Nanobody substitutions at a proline-rich surface of a TlpA family reductase

The nanobody covers a mostly helical surface, rich in proline and bearing two adjacent lysines, on a TlpA family protein disulfide reductase from the FCB group. All structures and binding changes described here are computational predictions, not laboratory measurements.

Target sequence: MSRIRVAALLLFGFFVLTGCSKEEADTSTLKAPAFSLLTADGGRTISLSDYKGKVLILNFWATWCPPCKKEIPHFNELYEQYKGEGLEVLGVSVDQGGPSIVETYMKSTPPSLIPQYPVVMADREVAASYGPIGSIPVTFVIDRKGNVQKRLLGYQDKETSEAIIQKLL

Starting nanobody: QVQLVESGGGLVQAGGSLRLSCAASGFTLSGYHVYWYRQAPGKEREWVAAILPNGDRTEYADSVKGRFTISRDNAKNTVYLQMNSLKPEDTAVYYCYVVDLRDYWGQGTQVTVSA

At the outset, binder Tyr35, Trp47 and Glu59 meet the target stretch from Thr109 to Leu113, and binder His33 rests on target Pro73. The CDR3 loop covers target Pro66, Pro67, Lys69, Lys70 and Tyr155. Numbering is sequential along each chain. Every substitution is made in the working design, the best nanobody so far.

The CDR3 variant D100V, L101E, R102Y scores far below the start. Binder Asp100 loses the charge that pairs with target Lys70, and an acid replaces the leucine lying against target Pro67 and Tyr155. No reliable pose emerges, so neither change can be singled out.

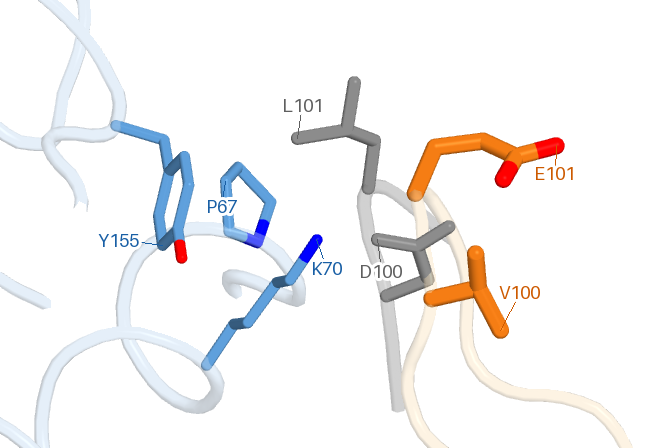
L101E and D100V near target Pro67, Lys70 and Tyr155, with old side chains gray, new ones orange and target residues blue. Each close-up shows one of several predicted models, with close polar atoms joined by dashes; only those that persist from model to model count as bonds in the text.

Y97V, L101F and R102Y together are predicted to be very harmful. Valine cannot make binder Tyr97's hydrogen bond to target Lys69, and CDR3 gains two neighboring rings, but the complex is too uncertain to show which matters.

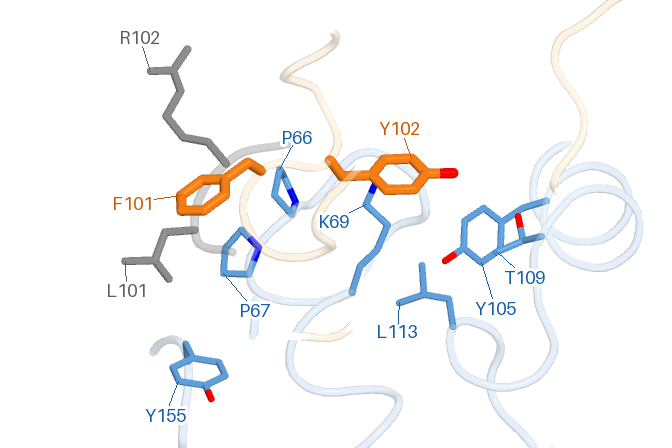
L101F and R102Y, laid onto the earlier pose, with target residues including Pro66, Pro67 and Tyr155.

With E59F, D100E and L101I, predicted affinity falls sharply. Phenylalanine cannot reproduce binder Glu59's hydrogen bonds to the side chain and backbone of target Ser112. The other substitutions are conservative, though without a dependable pose they cannot be cleared.

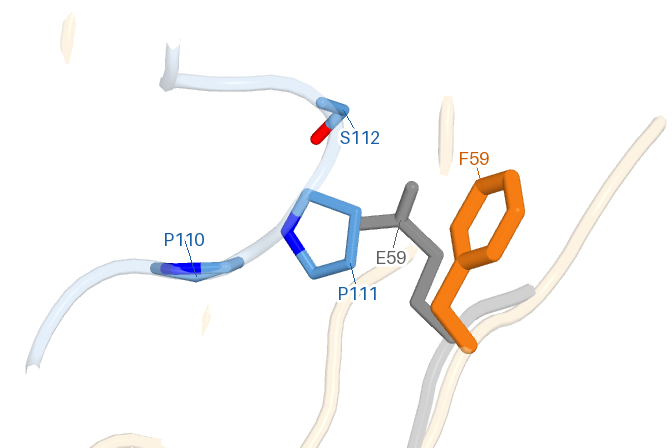
E59F, laid onto the earlier pose, beside target Pro110, Pro111 and Ser112.

The combination E59D, Y97F, L101F is predicted to be strongly deleterious. The shorter acid may not reach target Ser112, and the hydroxyl that bonds to target Lys69 is gone. The nanobody's placement becomes uncertain.

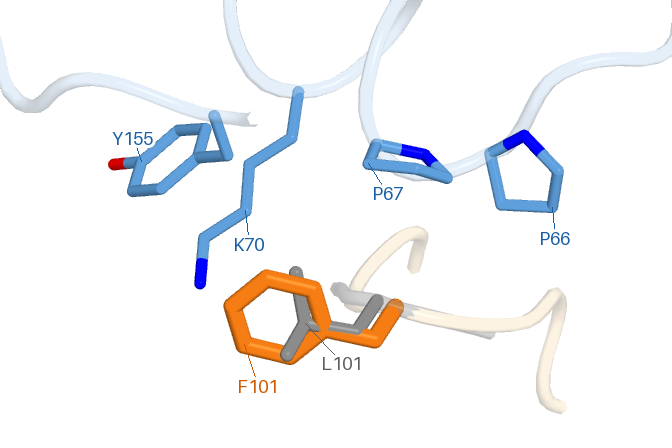
L101F with target Pro66, Pro67, Lys70 and Tyr155.

Y35N, in CDR1, is predicted to weaken binding greatly. The tyrosine lies against target Pro110 and Leu113 while hydrogen bonding to Ser112. Asparagine is polar but probably too small to do both jobs, and this change alone leaves no credible pose.

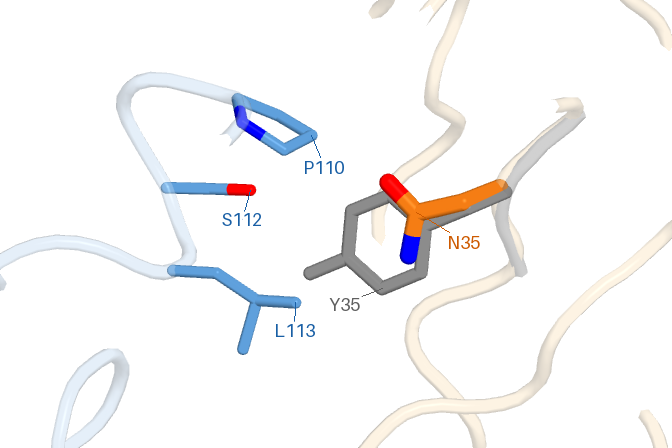
Y35N, overlaid on the earlier pose, with target Pro110, Ser112 and Leu113.

L101Y scores far below the working design. Whereas leucine sits against target Pro67 and Tyr155, tyrosine only grazes Pro66 and Pro67. The nanobody shifts and its Val99 loses contact with target Leu113, suggesting that the large ring is hard to accommodate.

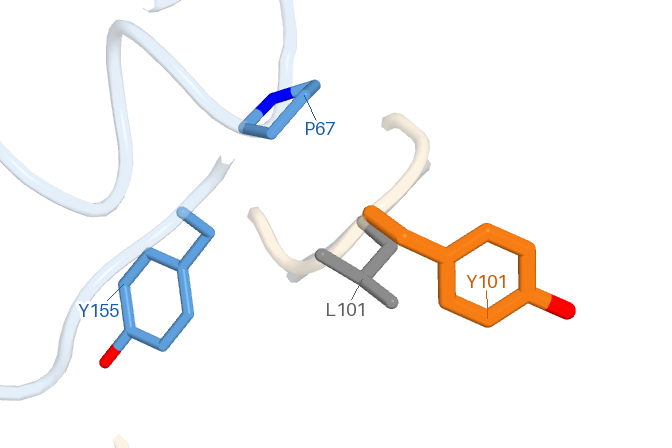
L101Y beside target Pro67 and Tyr155.

Combining Y35F, V99N and D103S makes predicted affinity fall steeply. The variant lacks the hydroxyl that bonds to target Ser112 and the carboxylate that pairs with target Lys69. It also puts a polar amide where binder Val99 nestles among target Pro66, Lys69 and Leu113. No clear pose separates these effects.

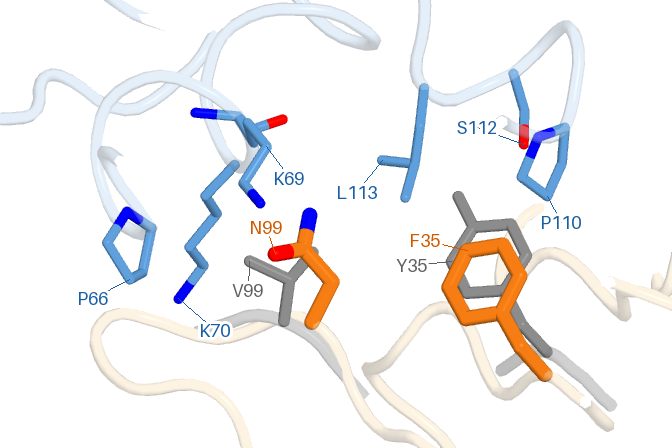
V99N and Y35F with target residues including Pro66, Lys69, Ser112 and Leu113.

The set Y35D, Y97L, D100E, L101V is predicted to be highly deleterious. It removes the binder tyrosines that hydrogen bond to target Ser112 and Lys69, and resizes the side chains facing target Lys70 and Pro67. The new contacts cannot be modelled reliably.

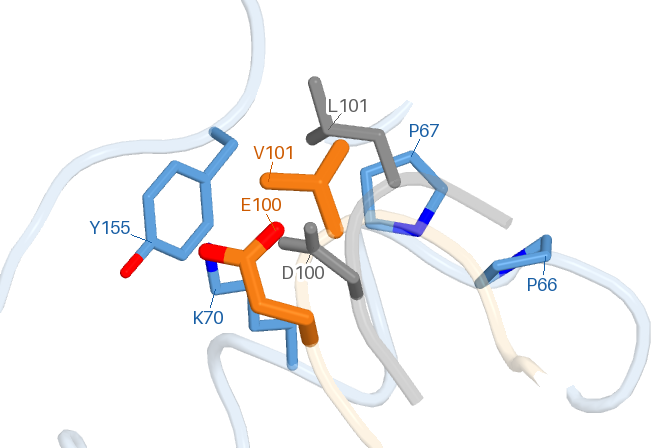
L101V and D100E, overlaid on the earlier pose, with target Pro66, Pro67, Lys70 and Tyr155.

A variant carrying Y35D, E59F and Y97D scores far below the working design. Both binder partners of target Ser112 are replaced, and the pose is unresolved. An acid at binder position 97 might attract target Lys69, but it does not rescue this combination.

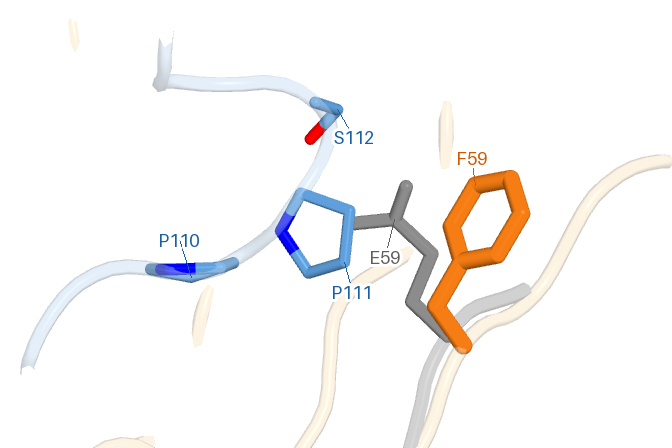
E59F, placed on the earlier pose, near target Pro110, Pro111 and Ser112.

G31D, in CDR1, is predicted to be beneficial and joins the working design. Neither glycine nor aspartate touches the target consistently, and binder Leu101 loses its contact with target Pro67, so the contacts do not explain the gain.

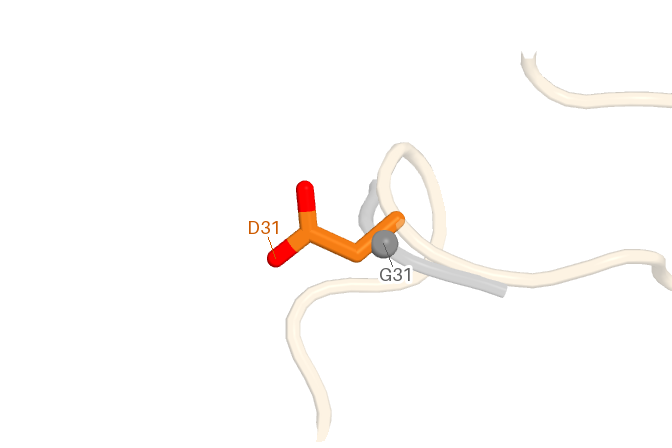
G31D, with no target residue close enough to draw.

Y35F, V99D and D100L are jointly predicted to weaken binding severely. The acid facing target Lys70 becomes hydrophobic, a packed valine becomes charged, and the hydroxyl for target Ser112 disappears. Any of these could account for the lack of a settled pose.

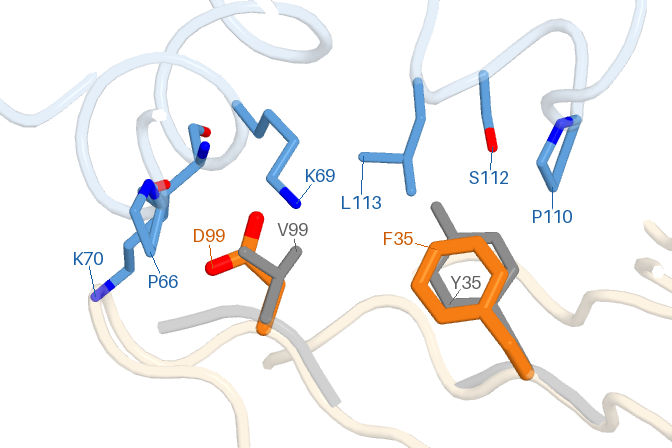
V99D and Y35F, laid onto the earlier pose, with target residues including Pro66, Lys69 and Ser112.

D100N alone is predicted to be very harmful. Asparagine still lies against target Lys70 and hydrogen bonds to it, but the salt bridge is lost. Because the amide and acid are nearly the same size, the negative charge is probably what counts.

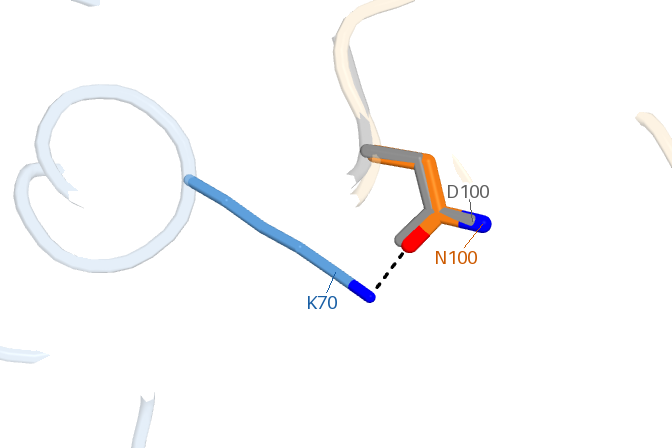
D100N beside target Lys70.

With Y97F, predicted affinity falls a long way. Removing the hydroxyl eliminates the hydrogen bond to target Lys69, and the remaining ring merely brushes target Leu113. In this design, the tyrosine's value appears to depend on its polar tip.

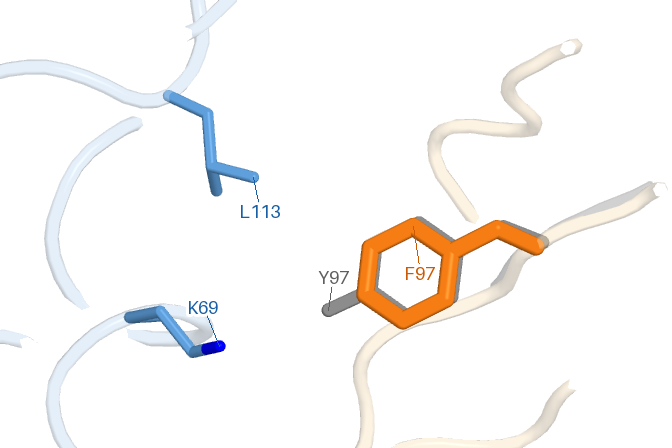
Y97F with target Lys69 and Leu113.

The variant H33D, N54S, L101Q scores far below the working design. Beforehand, binder His33 rests on target Pro73, binder Asn54 in CDR2 hydrogen bonds to target Glu77, and binder Leu101 meets target Tyr155. All three contact residues change at once, and no trustworthy pose results.

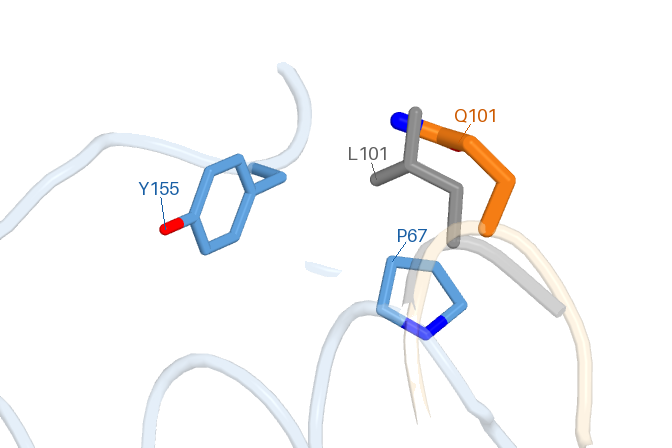
L101Q near target Pro67 and Tyr155.

P53T, N54S, L101Q and R102H together are predicted to strengthen binding, and all four are carried forward. Binder position 53 makes no lasting contact before or after, and Ser54 gives up the bond to target Glu77. Binder Gln101 leaves target Tyr155 and only skims Pro66 and Pro67, while binder His102, like the arginine, hardly reaches target Pro66. These contacts do not explain the improvement. Since N54S and L101Q also occur in the preceding variant, either H33D is the likely liability there or P53T and R102H compensate here.

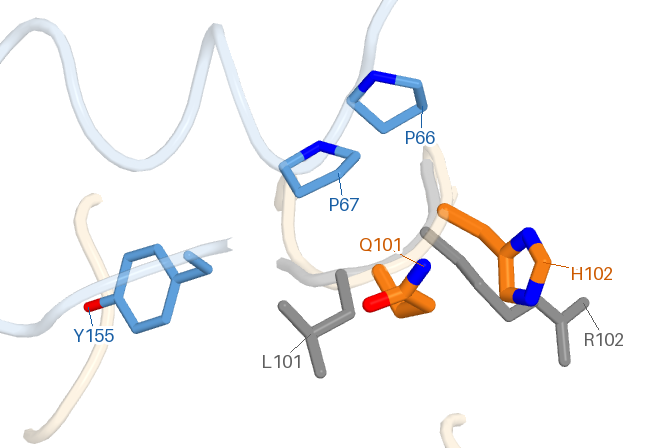
L101Q and R102H with target Pro66, Pro67 and Tyr155.

Introducing L52N, E59H and Q101N is predicted to be harmful. Binder Leu52 leans on target Ser112, whereas Asn52 has no stable contact. Binder His59 stays against target Pro111 but loses glutamate's hydrogen bonds to Ser112, and binder position 101 remains peripheral. A looser hold on target Ser112 is the plausible cause.

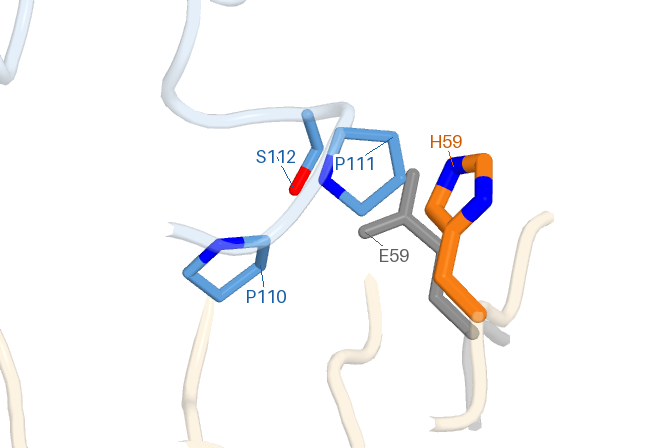
E59H beside target Pro110, Pro111 and Ser112.

With S30R, H33N and R57G, predicted affinity rises, and all three are kept. Binder positions 30 in CDR1 and 57 in CDR2 have no persistent contact in either form. Binder Asn33 only grazes target Pro73 and Ser112, where histidine rested on Pro73. The contacts offer no clear reason for the gain, and no substitution can be credited alone.

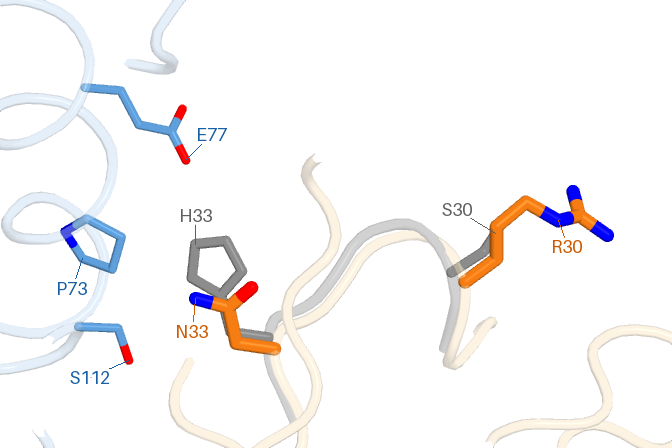
H33N and S30R with target Pro73, Glu77 and Ser112.

This variant is the best overall and scores far above the start, with a confidently predicted interface. It carries S30R, G31D, H33N, P53T, N54S, R57G, L101Q and R102H.

Final nanobody: QVQLVESGGGLVQAGGSLRLSCAASGFTLRDYNVYWYRQAPGKEREWVAAILTSGDGTEYADSVKGRFTISRDNAKNTVYLQMNSLKPEDTAVYYCYVVDQHDYWGQGTQVTVSA

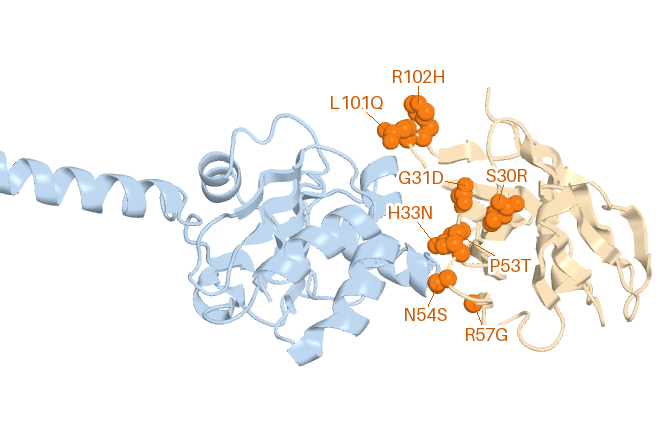
The final complex, with the target pale blue, the binder pale orange and side chains that differ from the start as orange spheres.

The predictions favor a binder that holds two patches. On the target stretch from Thr109 to Leu113, binder Tyr35 and the untested framework residue Trp47 lay aromatic rings against prolines. Binder Tyr35 and Glu59 hydrogen bond to target Ser112, with binder Leu52 packed alongside. At the lysine patch, binder Asp100 and Asp103 form salt bridges with target Lys70 and Lys69, respectively, while the binder's small, hydrophobic Val99 fits against both lysines and target Pro66. Nearby, binder Ser54 hydrogen bonds to target Glu77 in the final complex.

Single substitutions give the firmest support for keeping the binder's tyrosine at 35, negative charge at 100 and tyrosine at 97, although the bond from 97 to target Lys69 is not among the final contacts. The predictions disfavor removing the partners of target Ser112 or placing a bulky ring at binder position 101, where glutamine can be tolerated. They favor leaving the core intact and varying the loop residues around it, where the predicted gains arise without an evident explanation in direct contacts.